# Side-chain preferences of a minibinder against arsenate reductase

The target is an arsenate reductase from a Poribacteria bacterium, possibly a single domain of the protein.

Target sequence: MSSTVMKKPKILFMCVANSCRSQMAEVLGLHYLGHKFDVYSAGSKPTQPNPYALKTLENFGYNTSTLFSKSFDQIPDDIDYAVSLCQEQELTCPTFSTTVTRLAWPMSDPASSSGSENEIQNVFAETLRSIEQRIVQFQQEQSEN

The site combines helical, strand and loop residues, and is faced by two helices of a 70-residue minibinder.

Starting binder: SSERERKIRKLIQWLEPILKAAKQFAKDVREALRKHGERGLSEEEIHEFEQRLRQIIDQLRIFFKRLAAL

Computed backbone of the complex, before any changes:
């Protein structure tokens, strides 16, 4: 009799710094996909979670206390889905094996926003909502198959 | 040896935020239990804590896998 436990597929969200977009995507991904997926994030030039990204997540009701930025060396070797949040001009994506399903959800880096505190916070909130829409759509597509 | 030494220092740098996250997780659990006393934690809240712990454990497993490869 087979004793094989079904392995949860692994999804990676990535951007350059792993400070804004991919951090928000990891938190949202854990919320929406965590029952069926193992969720990761990383960046090609990791820094630290951006304070506006953390505050935005907290304002939407998410815990951020254990987040930290990671490089691609700090994620599993066996990723199933790799999602780039980079815009086309950001040359950041590592090469993955042909068995990895690659998705591109290009989004502006909210860290480059300027203006008043409220204007910056609004840009981060819009980015979070955009990522959420993509994750919910992905979730639904996985259920339909 | 200097290449191996550099890789070891990099791994130690990875370990520090993982351990910091683990300590913060324990603090978060204690605080949640204190605040929710009689009410208890909802099934969703418990699941969320389980997912966060699993991520921390997985990060430690990756750390040790990289260490073993040195």

Helix 1 lies along the target loop around S65, T66 and F68 and reaches Q74. Helix 2 runs from target L30, G34 and H35, past Y40, to the stretch from D73 to D77. All structures and binding effects described here are computed, and none has been measured. Mutations are always in the binder, and each variant is compared with the parent sequence, the best design up to that point.

## 1. I18->V/R52->G/R54->K

In the starting binder, I18 rests on target F68, R52 hydrogen-bonds to target N63 and S65, and R54 lies near the like-charged target K8. Together, the mutations are expected to hurt binding. V18 still meets F68 and K54 gains a salt bridge to target D38, but G52 makes no lasting contact. Glycine forfeits the arginine's bonds and may loosen the helix.

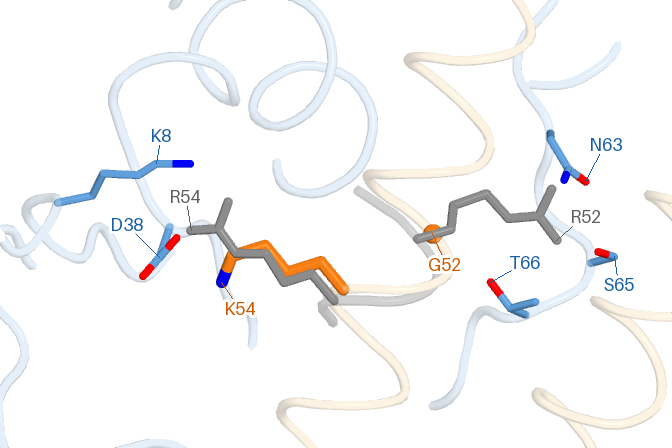
R54->K and R52->G near target K8, D38, N63 and S65, with old side chains gray, new ones orange and target residues blue. These views use one predicted model apiece and draw its polar contacts as dashes; only those that persist from model to model count as bonds in the text.

## 2. P17->D/E48->D/I62->L

P17 lies against target F68, E48 has no stable partner, and I62 covers target Q74, I75 and P76. This variant is expected to be a stronger binder and becomes the parent sequence. D17 keeps the F68 contact, D48 remains unpaired, and L62 meets I75 and P76. Binder W14 shifts from target D73 to F68, while I18 draws away. Removing a proline from within helix 1 may explain the gain, though no mutation is tested alone.

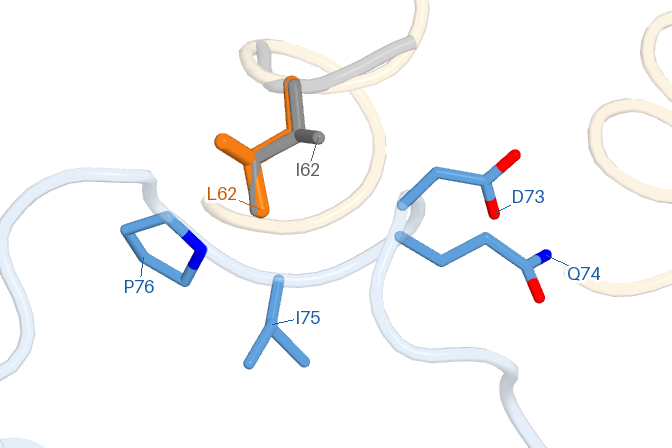
I62->L beside target Q74, I75 and P76.

## 3. D17->S/I18->T/D58->N

D17 sits on target F68, which I18 only grazes, and D58 hydrogen-bonds to target Y40 near the acidic D38. The combination is predicted to diminish binding sharply. S17 and T18 keep similar contacts, but N58 loses the Y40 bond and binder W14 leaves F68. These losses may outweigh any relief of charge repulsion.

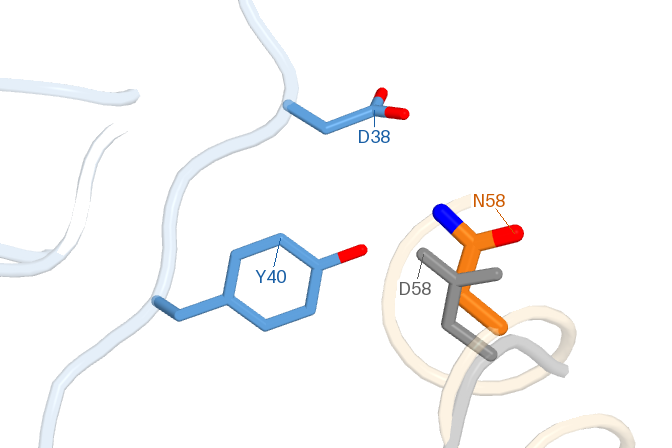
D58->N beside target D38 and Y40.

## 4. D17->M/I18->L/F25->Y

D17 contacts target F68, while I18 and F25 merely brush target F68 and T66, respectively. A weaker binder is expected. M17 and L18 both settle on F68, Y25 stays marginal, and binder Q59 loses its F68 contact. The new side chains may displace Q59 from the ring, so that extra hydrophobic surface brings no net gain.

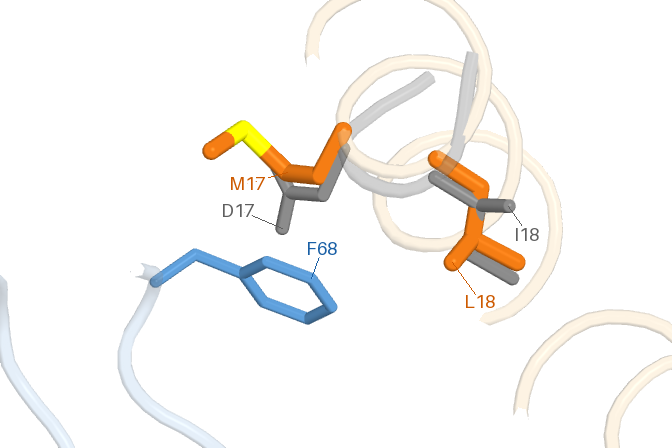
D17->M and I18->L around target F68.

## 5. Q24->R/H47->F/D58->S

Q24 leans on target S65, H47 touches and hydrogen-bonds to target H35, and D58 bonds to target Y40. These mutations are predicted to boost binding, and all are carried forward. R24 stays on S65, F47 spreads over target G34 and H35, and S58 scarcely reaches Y40. Binder D28 and R52 gain bonds to target N63 and T66, respectively. A phenyl ring plausibly suits the surface that glycine leaves open, and serine removes a charge near target D38.

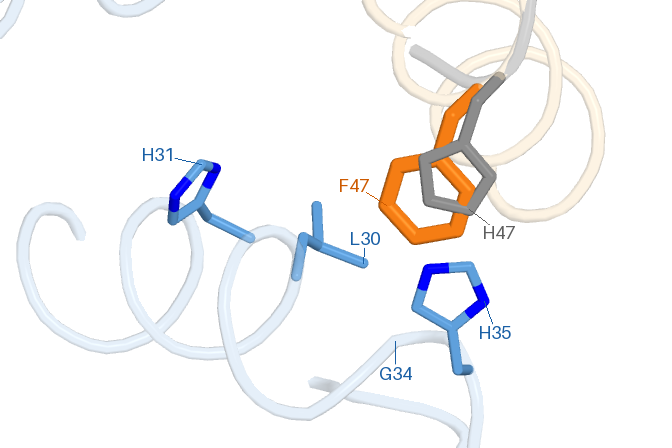
H47->F beside target L30, H31, G34 and H35.

## 6. W14->F/R52->M/L62->F

W14 contacts target F68 and Q74, R52 bonds to target T66, and L62 lies on target I75 and P76. The changes are expected to hurt. F14 keeps the same partners, M52 rests on target N63 and T66, and F62 extends to target D73 and Q74. Despite some added packing, polar contacts are lost at binder positions 28, 52 and 59, which may be the greater cost.

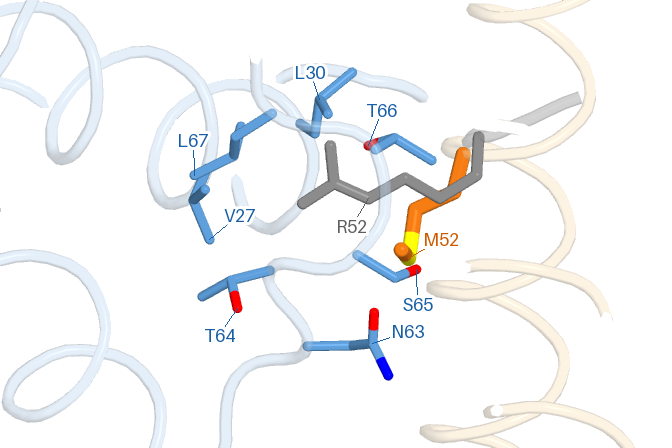
R52->M among target L30, N63, S65 and T66.

## 7. D28->V/R52->H/L62->I

D28 hydrogen-bonds to target N63 and S65, R52 bonds to target T66, and L62 meets target I75 and P76. The result is expected to be a stronger binder and is adopted as the parent sequence.

V28 largely withdraws and I62 regains target Q74. H52 nestles against target L30, N63 and T66 and bonds to the N63 backbone. Elsewhere in the binder, D48 bonds to N63, F25 settles on T66, and R24 bonds to the backbone of target L67. Histidine offers both a flat face and a polar edge, which probably suits this mixed surface.

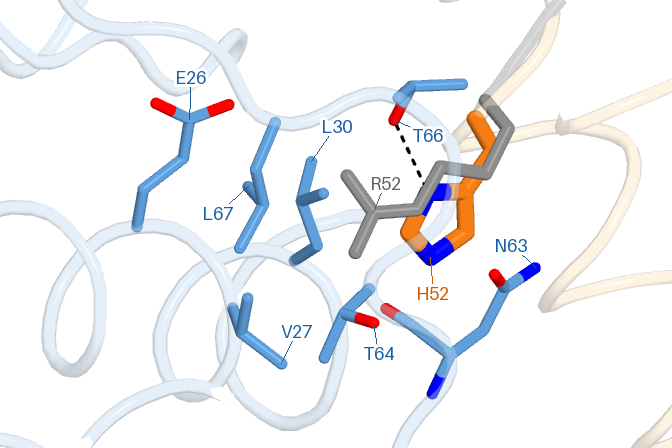
R52->H among target L30, N63 and T66.

## 8. R24->L/D48->E/I62->T

R24 bonds to the backbone of target S65 and L67, D48 bonds to target N63, and I62 covers target Q74 to P76. Binding is predicted to diminish greatly. L24 only leans on S65, E48 turns to target H31, and T62 retains just I75. Binder H52 also loses its N63 bond. Weakening polar anchors and nonpolar packing together probably accounts for the large drop.

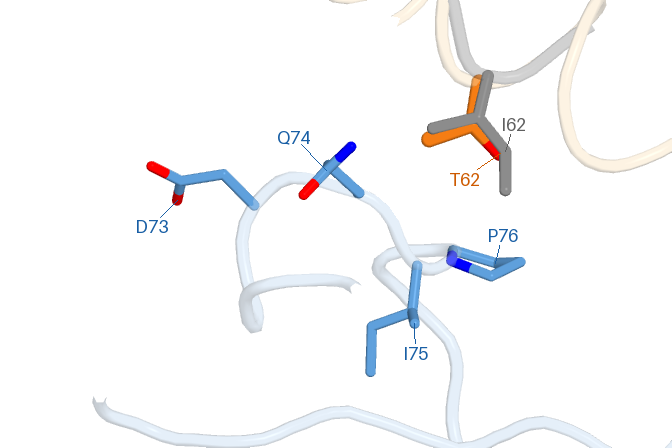
I62->T beside target Q74, I75 and P76.

## 9. V28->N/F49->Y/Q55->Y

V28 and F49 lie at the fringe of target N63, while Q55 touches target L30 and bonds to E26 and the V39 backbone. This set is expected to hurt binding. N28 bonds to N63, Y49 stays peripheral, and Y55 engages target E26, Y40 and K70 but gives up L30 and V39. Binder D48 and H52 lose their N63 bonds, suggesting that the new contacts come at the expense of better ones.

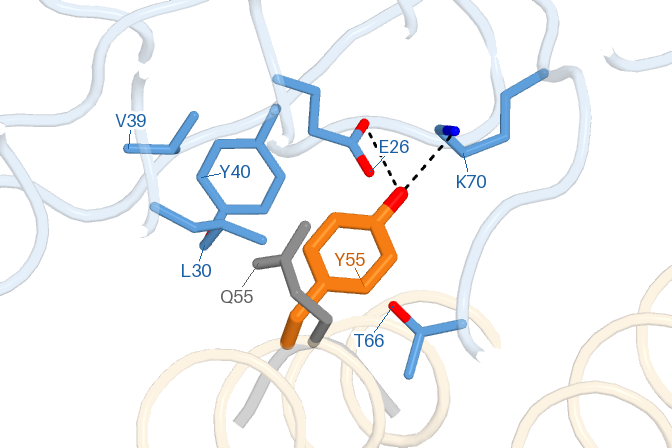
Q55->Y among target E26, L30, V39, Y40 and K70.

## 10. A21->V/F25->G/R66->S

A21 fits against target T66 and F68, and F25 against T66. Binder R66 bonds to the backbone of target D73 and I75 and forms a salt bridge with D77. A much weaker binder is expected. V21 keeps its partners, but G25 and S66 hardly reach the target, and the bond from binder D48 to target N63 disappears. Losing two long side chains likely weakens the hold of both helices.

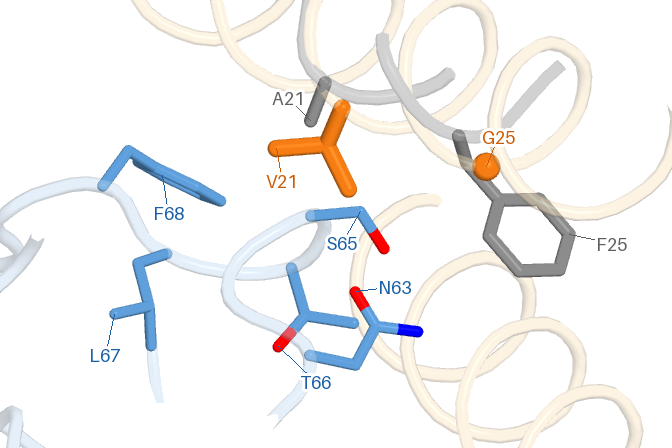
A21->V and F25->G facing target S65, T66 and F68.

## 11. D17->Y/R24->V/K65->E

D17 contacts target F68, R24 bonds to the backbone of target S65 and L67, and binder K65 pairs with target D77. The mutations are expected to hurt considerably. Y17 stays on F68 as binder A21 leaves it, V24 cannot form the arginine's bonds, and E65 has no stable partner. Binder D48 switches from target N63 to H31. The lost bonds and the charge reversal near D77 are both plausible causes.

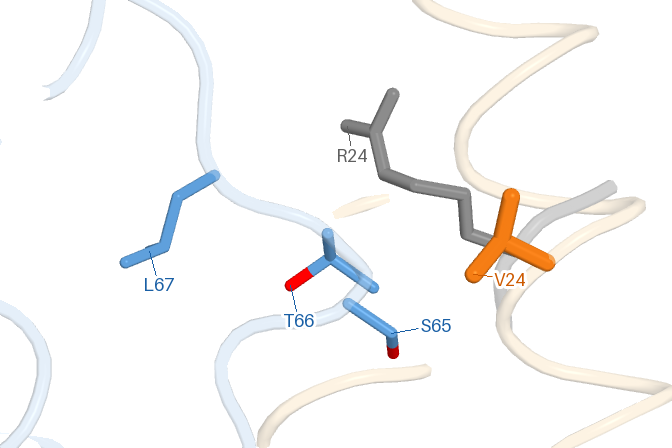
R24->V beside target S65, T66 and L67.

## 12. W14->Y/R24->H/R66->Y

W14 lies on target F68 and Q74, both arginines bond to target backbone, and R66 also pairs with target D77. This variant is predicted to diminish binding. Y14 preserves the packing, H24 only rests on target S65, and Y66 holds target D73 but not I75 or D77. Binder K10 gains a salt bridge to D73, while S58 loses a bond to target Y40. The rings apparently cannot replace arginine's reach and charge.

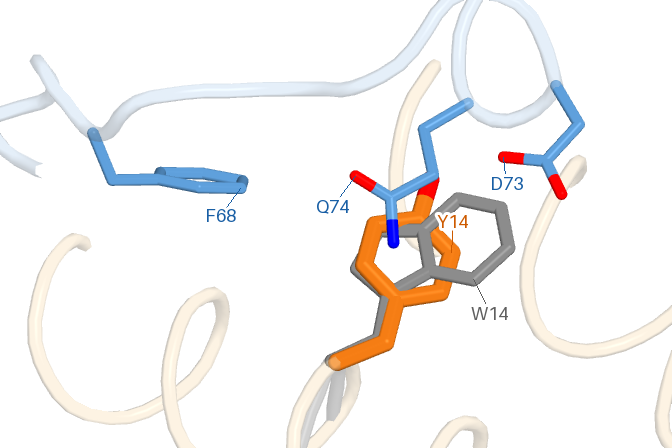
W14->Y beside target F68, D73 and Q74.

## 13. D17->F/F25->L/I62->Y

D17 touches target F68, F25 touches target T66, and I62 spans target Q74 to P76. The variant is expected to be a weaker binder. F17 and L25 keep their partners, but Y62 retains only P76, and binder A21 again leaves F68. Tyrosine may fit this patch poorly, and a ring at position 17 may hold helix 1 away.

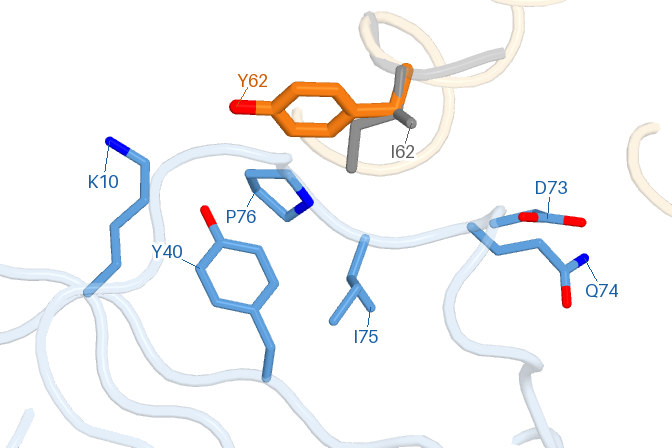
I62->Y near target Q74, I75 and P76.

## 14. F25->Y/D48->T/I62->V

F25 rests on target T66, D48 bonds to target N63, and I62 covers target Q74 to P76. Here the changes are expected to hurt badly. Y25 and V62 keep the same partners, whereas T48 loses steady contact. The missing N63 bond may contribute, but the contacts do not explain so large a drop.

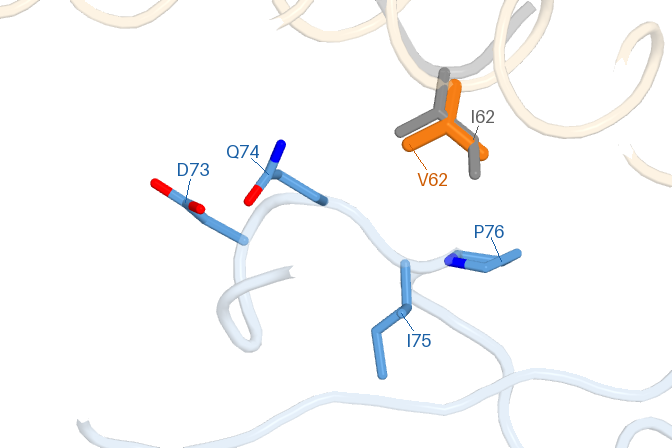
I62->V beside target Q74, I75 and P76.

## 15. R24->Q/Q59->A/I62->L

R24 bonds to the backbone of target S65 and L67, Q59 touches target F68 and bonds to the Q74 backbone, and I62 lies on target Q74 to P76. Diminished binding is predicted. L62 preserves its contacts, but Q24 only leans on S65, A59 falls short of the target, and binder D48 releases target N63. The lost hydrogen bonds are a likelier cause than the leucine.

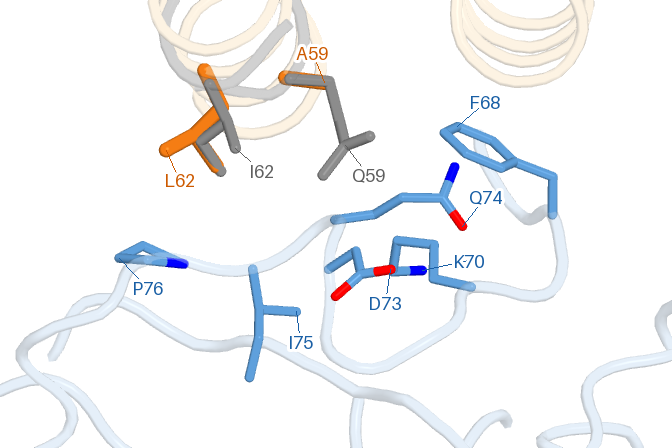
I62->L and Q59->A near target F68, Q74, I75 and P76.

## 16. F25->Q/Q51->E/Q59->T

F25 lies on target T66, Q51 on target L30 and G34, and Q59 links target F68 and Q74. This variant is expected to be a far weaker binder. Q25 trades its packing for bonds to target N63 and S65, E51 loses L30, and T59 just grazes F68. The new bonds seemingly cannot compensate for poorer packing across both helices.

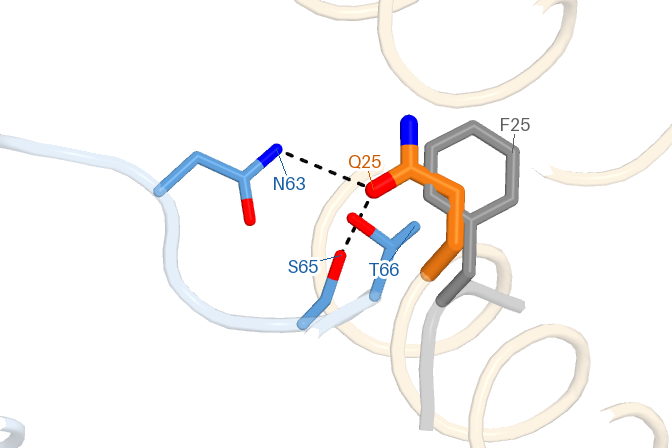
F25->Q beside target N63, S65 and T66.

## The resulting design and the preferences of the site

The best design is variant 7, which carries P17->D/Q24->R/D28->V/H47->F/E48->D/R52->H/D58->S. Its interface is modelled with confidence, and it is expected to be a much stronger binder than the starting design.

Final binder: SSERERKIRKLIQWLEDILKAAKRFAKVVREALRKHGERGLSEEEIFDFEQHLRQIISQLRIFFKRLAAL

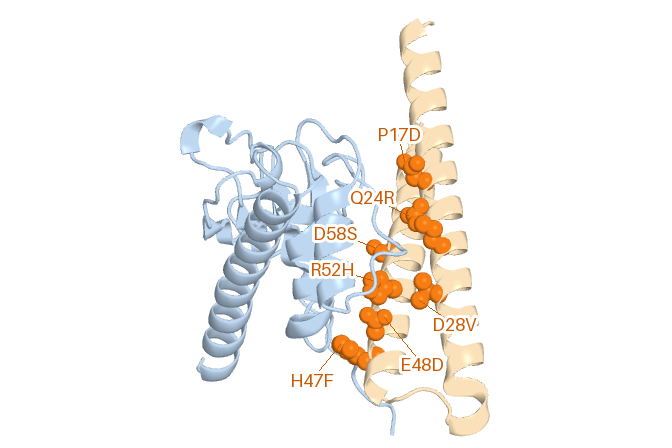
The final complex, with the target pale blue, the binder pale orange and side chains that differ from the start as orange spheres.

Because mutations come in groups, preferences at single positions are inferences. On helix 1, the predictions favor W14, D17, I18 and A21 around target F68, F25 against target T66, and a long hydrogen-bond donor, R24, reaching the backbone of target S65 and L67.

On helix 2, they favor an aromatic F47 over target G34 and H35, a short acid and a polar ring, D48 and H52, at target N63, and a small neutral S58 by target Y40. Glutamines at 51, 55 and 59 provide packing, the last two with backbone bonds as well. Position 62 suits isoleucine or leucine against target I75 and P76, and the basic K65 and R66 complement target D77.

The predictions disfavor glycine at the interface, bulky hydrophobic residues at 17, smaller or aromatic residues at 62, and removal of the positive charges facing target D77. They also weigh against new contacts gained at the cost of the hydrogen bonds to target N63 and the loop backbone.